# A nanobody interface on the molybdopterin synthase sulfur carrier subunit

The surface covered by the binder consists mostly of loops, bordered by part of a helix and two strand positions. It belongs to the molybdopterin synthase sulfur carrier subunit from Caulobacteraceae, and the binder is a 112-residue nanobody. All structures here are computed, and every verdict on binding is a prediction from the modelled interface, not a measurement.

Target sequence: MVTQALVSTVAAMGTVQVRFFGKIADRFGRMATLEIPAAGCALSWLRMQLANQVEGGHEALSERGLRAAVDHTIVGDQAWVSPGQEVAFLSMFSGG

Starting nanobody: EVQLVESGGGLVQAGGSLRLSCVASGITISTNMMAWYRQPPGNERDWVATIFGSTTRYADSVKGRFTVSRDNAKNTLYLQMNSLEPEDTATYYCWDYNTNIWGQGTLVTVSS

The predicted pose of the binder on its target:
């Protein structure tokens, strides 16, 4: 974005720390910090933002067996994420 | 160019209803996280509601009274406001998180 709205209209923002475990970390590293609205965001939106930031990110974050957690609880894509929470993406290779 | 244009504001009595619209051009709202914010006179811009896909979320102060929705064919975001209170008086803005673009706002005045 070259220009934001010039009349001092910046939504309140916070940050979320995202951690990556397993194969997904090869693409994203072990940790990322992302700006999100202070009001929070959908986990599915956060996933899309991360995918857009990295070459091959969409493929990596779409792999079967990838799981997500918010504050250590496994969640689905409809989960809501607030600033200060910890998000994790976990690559699962085989059942166990 | 991305543009968001809000409309539907006006003067309404407490207890009344009003529907705001935000028409988007230059983006496709069905794929974006969109939000409504409001700025009461002399105050900061406060979050009201967010929609992304099928997920919606509301500020506690409006939950149960306001509904955010969209019409993808018209590329338009809506805010249905019911049971309006004087404290809902504000300029209402729509915001596209993906482009960080705001509309110009539409004024809602709720009289007692």
């Amino acid at each position: 974005m070259v220009t934001q709205a010039l009349v001092s209209t910046v939504a309140a923002m916070g940050t979320v720390q995202v951690r990556f475990f397993g194969k997904i970390a090869d693409r994203f590293g072990r940790m990322a910090t992302l700006e999100i609205p202070a009001a929070g965001c959908a986990l599915s939106w956060l996933r899309m933002q991360l995918a857009n930031q990295v070459e091959g990110g969409h493929e990596a974050l779409s792999e079967r067996g990838l799981r997500a957690a918010v504050d250590h609880t496994i969640v689905g894509d409809q989960a809501w994420v607030s600033p200060g929470q910890e998000v994790a993406f976990l690559s699962m290779f085989s059942g166990g | 160019e991305v543009q968001l244009v809000e409309s539907g504001g006006g003067l309404v009595q407490a207890g009344g209803s009003l529907r705001l619209s935000c028409v988007a051009s230059g983006i496709t709202i069905s794929t974006n996280m969109m939000a409504w914010y409001r700025q009461p006179p002399g105050n900061e811009r406060d979050w009201v509601a967010t929609i992304f896909g099928s997920t919606t979320r509301y500020a506690d102060s409006v939950k149960g009274r306001f509904t955010v929705s969209r019409d993808n064919a018209k590329n338009t975001l809506y805010l249905q406001m019911n049971s309006l209170e004087p404290e809902d008086t504000a300029t209402y803005y729509c915001w596209d998180y993906n482009t960080n673009i705001w509309g110009q706002g539409t004024l809602v005045t709720v009289s007692s």

Numbering runs sequentially along each chain, without an antibody scheme. Each trial edits the best nanobody so far, called the baseline, and is compared with it.

## The starting contacts of the three CDRs

In the starting model, the binder's CDR2 lies against target A42, Q78, W80 and the helix around W45. Its CDR1 and CDR3 meet at target P37 and W45, while framework residues reach target T9, A11 and A39.

With S54L and R57Y included in CDR2, the binder is predicted to fall far below the baseline. Binder S54 normally hydrogen-bonds to target Q78, and binder R57 packs against target W80. Leucine cannot make that side-chain bond, and tyrosine replaces a flexible cation with a rigid ring. The variant has no reliable pose, so neither explanation can be checked.

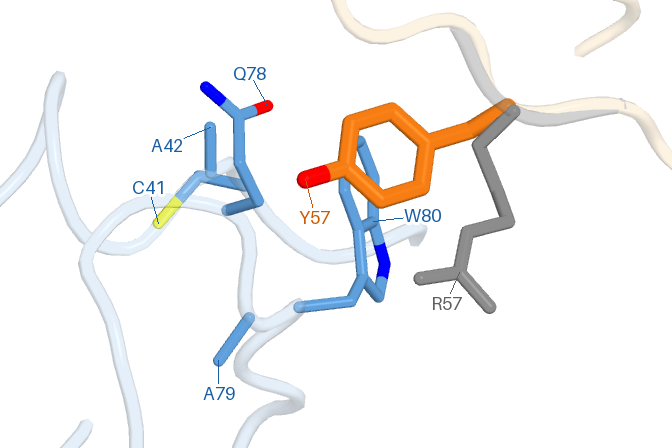
R57Y, laid onto the earlier pose near target Q78, A79 and W80, with the old side chain gray, the new one orange and target residues blue. Each close-up shows one of several predicted models, with close polar atoms joined by dashes; a bond that most other predictions lack is treated as absent in the text.

Checked in silico, S54G with T55G looks like a downgrade. Both original binder residues hydrogen-bond to target Q78, and T55 also rests on target A42 and W80. Neither glycine holds a steady contact, and the pose shifts. Lost packing, lost polar contacts and a more flexible loop could all contribute.

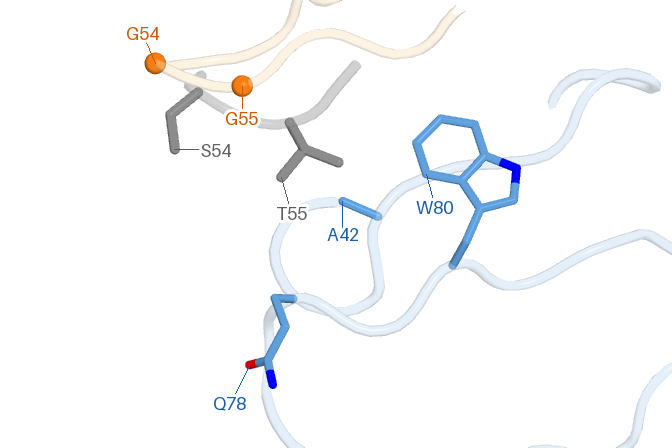
S54G and T55G beside target A42, Q78 and W80.

For the variant carrying R57Y and the CDR3 edit Y97S, we would expect much weaker binding than the baseline's. Serine offers little of the nonpolar surface that binder Y97 lays against target P37 and W45, and the arginine on target W80 is replaced again. No dependable pose emerges, and either edit could be responsible.

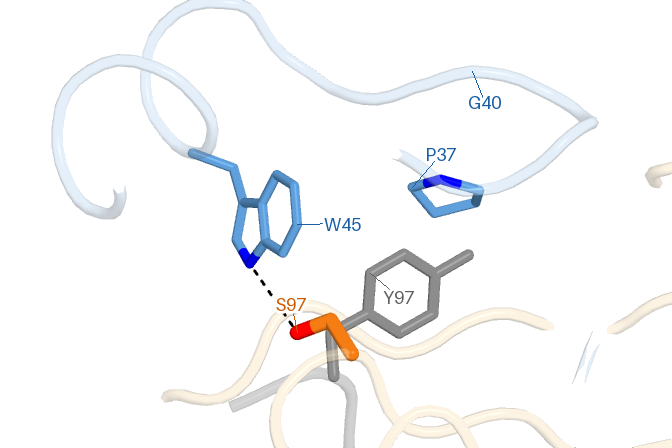
Y97S beside target P37, G40 and W45.

When M33A in CDR1 accompanies W95Y in CDR3, the binder is predicted to underperform the baseline by a wide margin. Binder M33 spans target P37, C41 and W45, while binder W95 covers target A11 and P37. Both replacements are smaller and may leave gaps around the proline, although the model is too uncertain to show this.

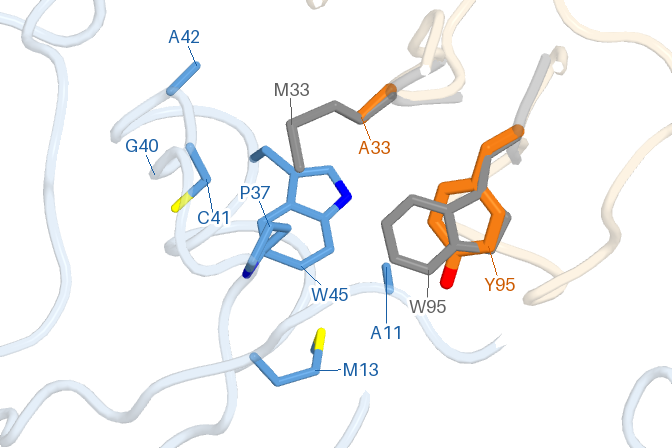
M33A and W95Y, laid onto the earlier pose near target A11, P37, C41 and W45.

## Around target A42, W45 and Q78

Modelled alone, T55V in CDR2 looks like an upgrade. Valine has nearly the shape of threonine, with a methyl in place of the hydroxyl. It gives up the hydrogen bond to target Q78 but packs against that residue, as well as target A42 and W80. Binder framework residue E44 also gains contact with target V7. The site appears to value a nonpolar fit above this hydrogen bond, and T55V enters the baseline.

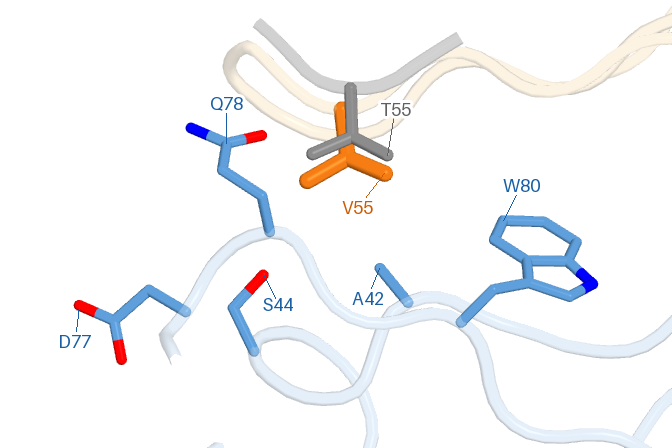
T55V among target A42, Q78 and W80.

For F52Y in CDR2 together with Y97V in CDR3, we would expect much stronger binding than the baseline's. Binder Y52 keeps the phenylalanine's contacts with target A42, S44 and W45, but loses target M48. Binder V97 retains target P37 and W45, giving up the contact with target M13 and the hydrogen bond to the target E35 backbone that Y97 makes in the T55V model.

Elsewhere, binder N98 gains a hydrogen bond to target W45, while binder E44 leaves target V7 and binder W102 loses its packing and backbone hydrogen bond at target T9. The smaller valine may let CDR3 settle against the tryptophan, but the two edits cannot be credited separately. Both are carried forward.

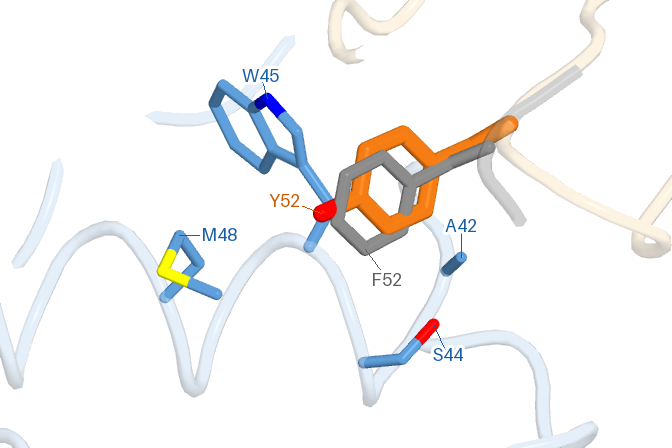
F52Y beside target A42, S44, W45 and M48.

With N98S and N100T in CDR3, the binder is predicted to underperform the new baseline. The shorter S98 only grazes target W45, where asparagine forms a hydrogen bond. Binder position 100 has no steady contact before or after, so the lost bond is the likelier cause, though an indirect effect of T100 remains possible.

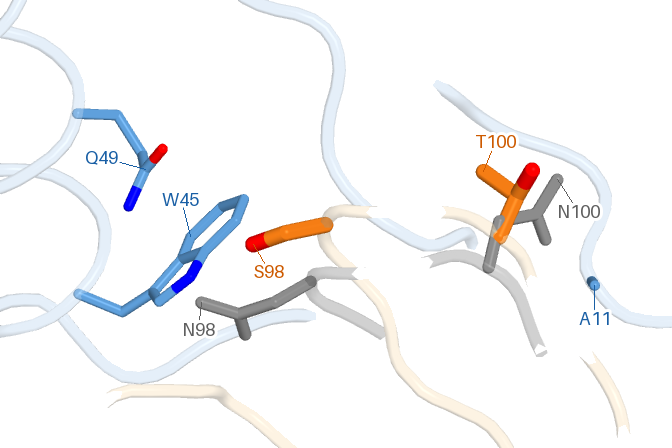
N98S and N100T near target A11, W45 and Q49.

The computed comparison for S54T comes out about even. Threonine retains a hydroxyl and the hydrogen bond to target Q78, and its extra methyl brings no evident benefit. The baseline keeps serine.

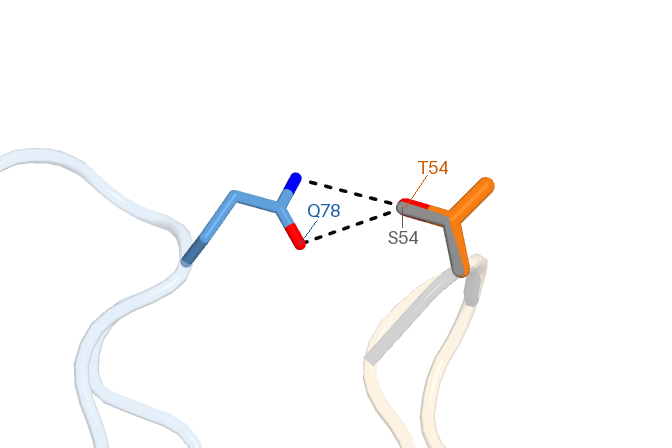
S54T beside target Q78.

## The helix face and the W80 flank

For the Y52A and R57I variant, expected binding is far weaker than the baseline's. Alanine removes the binder's ring from target A42, S44 and W45, while isoleucine puts a shorter, uncharged group beside target W80. Two parts of the CDR2 contact change at once, and the model finds no convincing placement.

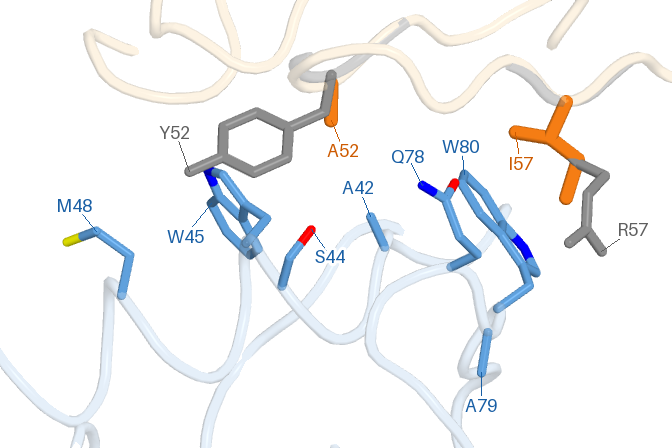
Y52A and R57I, laid onto the earlier pose near target A42, S44, W45 and W80.

With M33F and R57F both present, the binder is predicted to trail the baseline badly. A rigid ring may fit poorly where methionine adapts to target P37, C41 and W45. The second phenylalanine could in principle stack on target W80, but lacks arginine's charge and reach. With no trustworthy pose, these remain inferences.

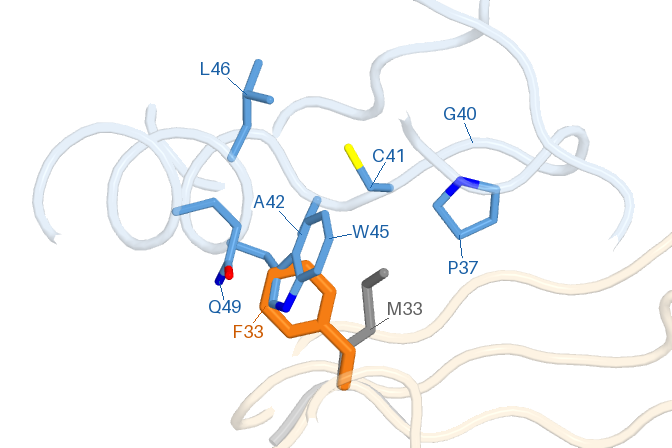
M33F, laid onto the earlier pose near target P37, C41 and W45.

In the model, Y52T with V55I amounts to a downgrade. Binder T52 touches only target W45, losing A42 and S44. Binder I55 keeps target A42 and Q78 but loses W80, despite being larger than valine. The pose shifts, and binder S54 no longer hydrogen-bonds to target Q78. The changes suggest that CDR2 sits less snugly, through either edit or both.

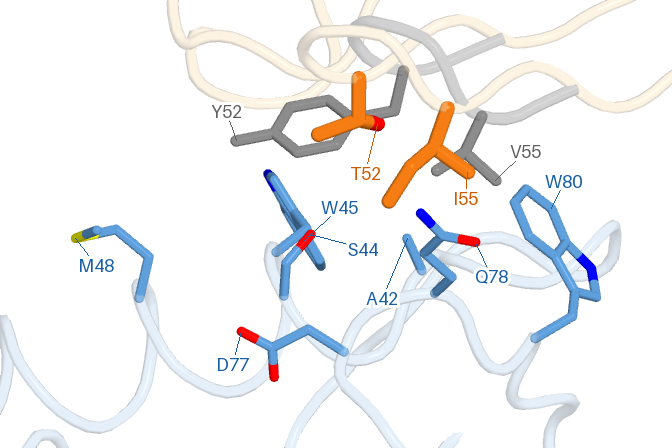
Y52T and V55I near target A42, S44, W45, Q78 and W80.

For R57E paired with N100S, we would expect binding far below the baseline's. No reliable pose is found. Since binder N100 has no steady target contact, suspicion falls mainly on the charge reversal. Arginine can interact favorably with the electron-rich face of a ring such as target W80, whereas a carboxylate is poorly suited to it.

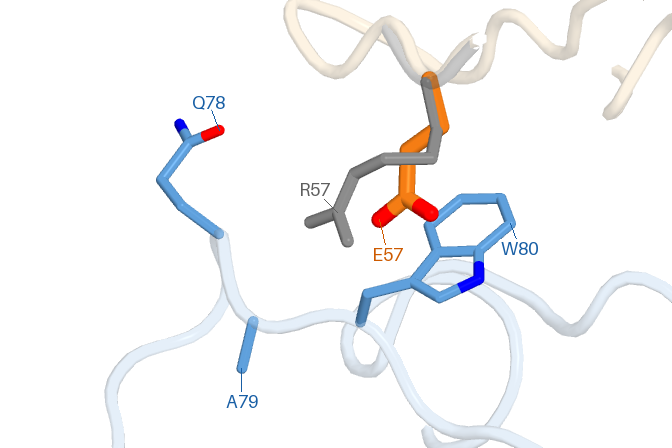
R57E, laid onto the earlier pose beside target Q78, A79 and W80.

Carrying S54G and R57E together, the binder is predicted to do far worse than the baseline. Glycine removes the hydroxyl that bonds to target Q78, and glutamate again replaces the arginine on target W80. The pose is unresolved here too. A similar result with a different partner edit strengthens the case against glutamate, without isolating it.

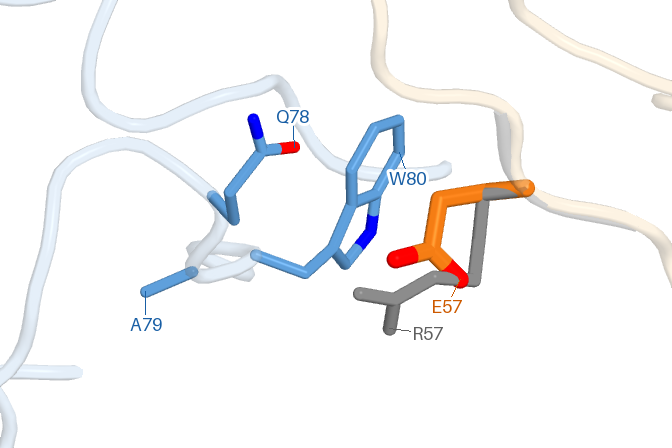
R57E, the partner of S54G, laid onto the earlier pose near target Q78 and W80.

## The P37 patch and the neighboring CDR2 contacts

Assessed computationally, Y52K with V97I looks like a large downgrade. Lysine puts a flexible, charged chain where the binder's ring covers target A42, S44 and W45. Isoleucine adds just one carbon to the valine on target P37 and W45. The lysine is the more drastic change, but without a credible pose, crowding at binder position 97 cannot be excluded.

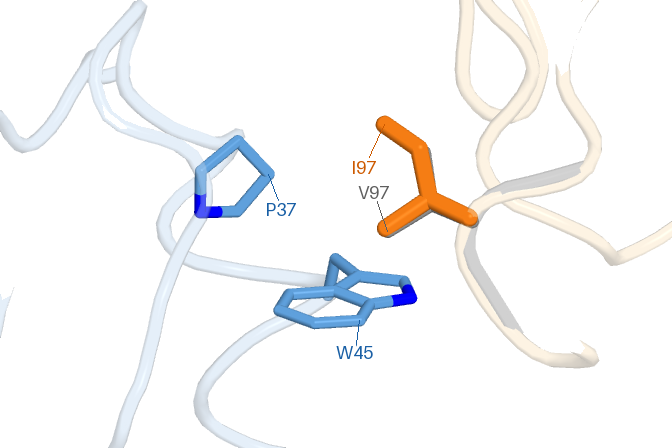
V97I, laid onto the earlier pose beside target P37 and W45.

For the M33F and R57G variant, binding is expected to be much weaker than the baseline's. Phenylalanine again replaces the methionine on target P37, C41 and W45, and glycine leaves no side chain to meet target W80. The model cannot place the binder with confidence. Both trials of M33F also change R57, so the ring's own effect is unknown.

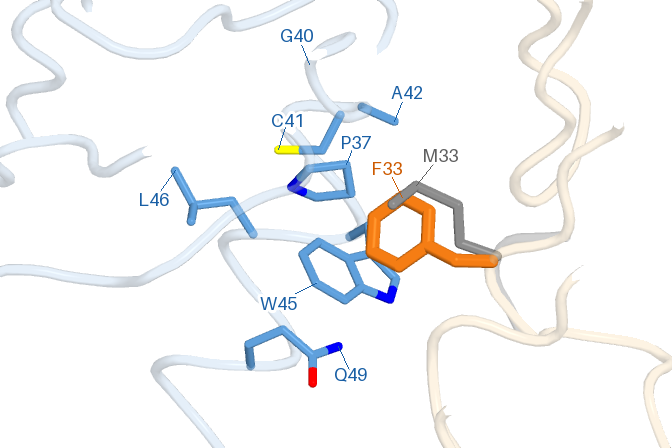
M33F, the partner of R57G, laid onto the earlier pose near target P37, C41 and W45.

With S54N and R57H included, the binder is predicted to track the baseline closely. Binder N54 merely brushes target Q78, which suggests that the serine's hydrogen bond is dispensable here. Binder H57 still packs against target W80. Histidine is usually mostly neutral, so a full positive charge may be unnecessary, and a flat, nitrogen-bearing group may be what it usefully shares with arginine. Neither edit is kept.

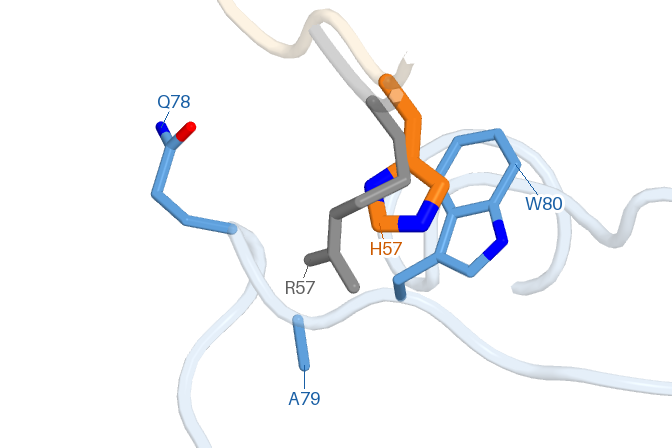
R57H beside target Q78, A79 and W80.

Checked in silico, M33L with the CDR2 edit T50S makes little difference. Binder L33 reaches the same target residues as methionine, namely P37, C41 and W45, and binder S50 maintains threonine's contact with target W80. Although the pose shifts, these conservative replacements appear to fill the same roles. The baseline is unchanged.

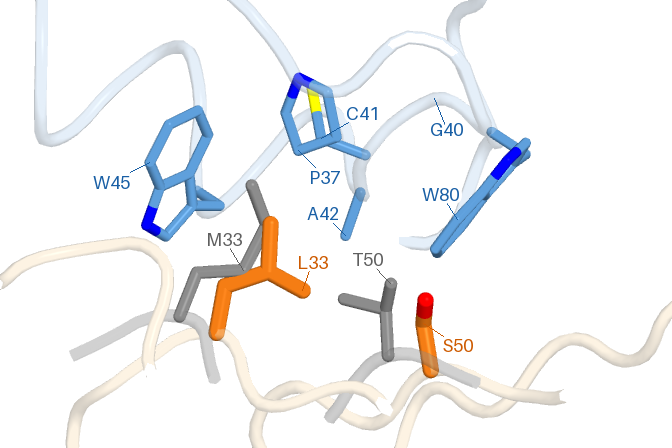
M33L and T50S near target P37, C41, W45 and W80.

## The interface as a whole

The best design overall carries F52Y, T55V and Y97V. It is predicted to bind far better than the starting nanobody, and its interface is modelled with confidence.

Final nanobody: EVQLVESGGGLVQAGGSLRLSCVASGITISTNMMAWYRQPPGNERDWVATIYGSVTRYADSVKGRFTVSRDNAKNTLYLQMNSLEPEDTATYYCWDVNTNIWGQGTLVTVSS

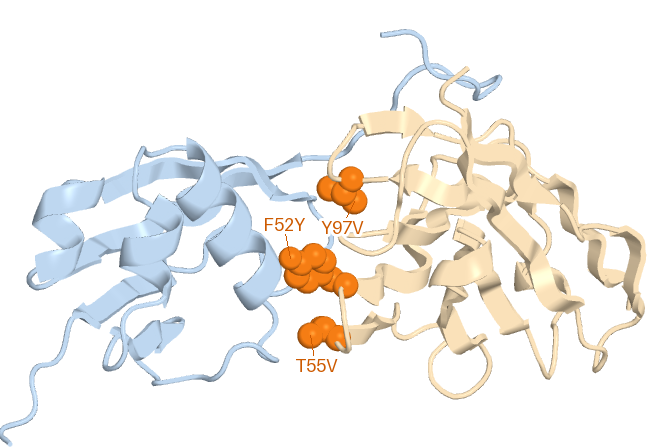
The final complex, with the target pale blue, the binder pale orange and the side chains changed from the start as orange spheres.

The predictions favor close nonpolar packing over target P37 and W45. On the binder, this means methionine or leucine at 33, an aromatic ring at 52, and valine at 97, whose advantage is seen only together with Y52. Asparagine at 98 adds a hydrogen bond to target W45 and appears worth keeping. Binder W95 covers target A11 and P37, and binder W47 meets target A39, though neither is tested alone.

Around target A42, Q78 and W80, the predictions favor valine at binder position 55, the only gain traced to a single edit. Binder position 57 suits arginine or histidine, position 50 accepts threonine or serine, and position 54 tolerates serine, threonine or asparagine.

The changes to avoid are inferred from paired edits and are therefore less certain individually. They include stripping CDR2 side chains down to glycine, replacing the ring at 52 with a small or charged residue, and putting alanine or phenylalanine at 33. Above all, every variant with glutamate, glycine, isoleucine, phenylalanine or tyrosine at binder position 57, facing target W80, is predicted to bind far more weakly.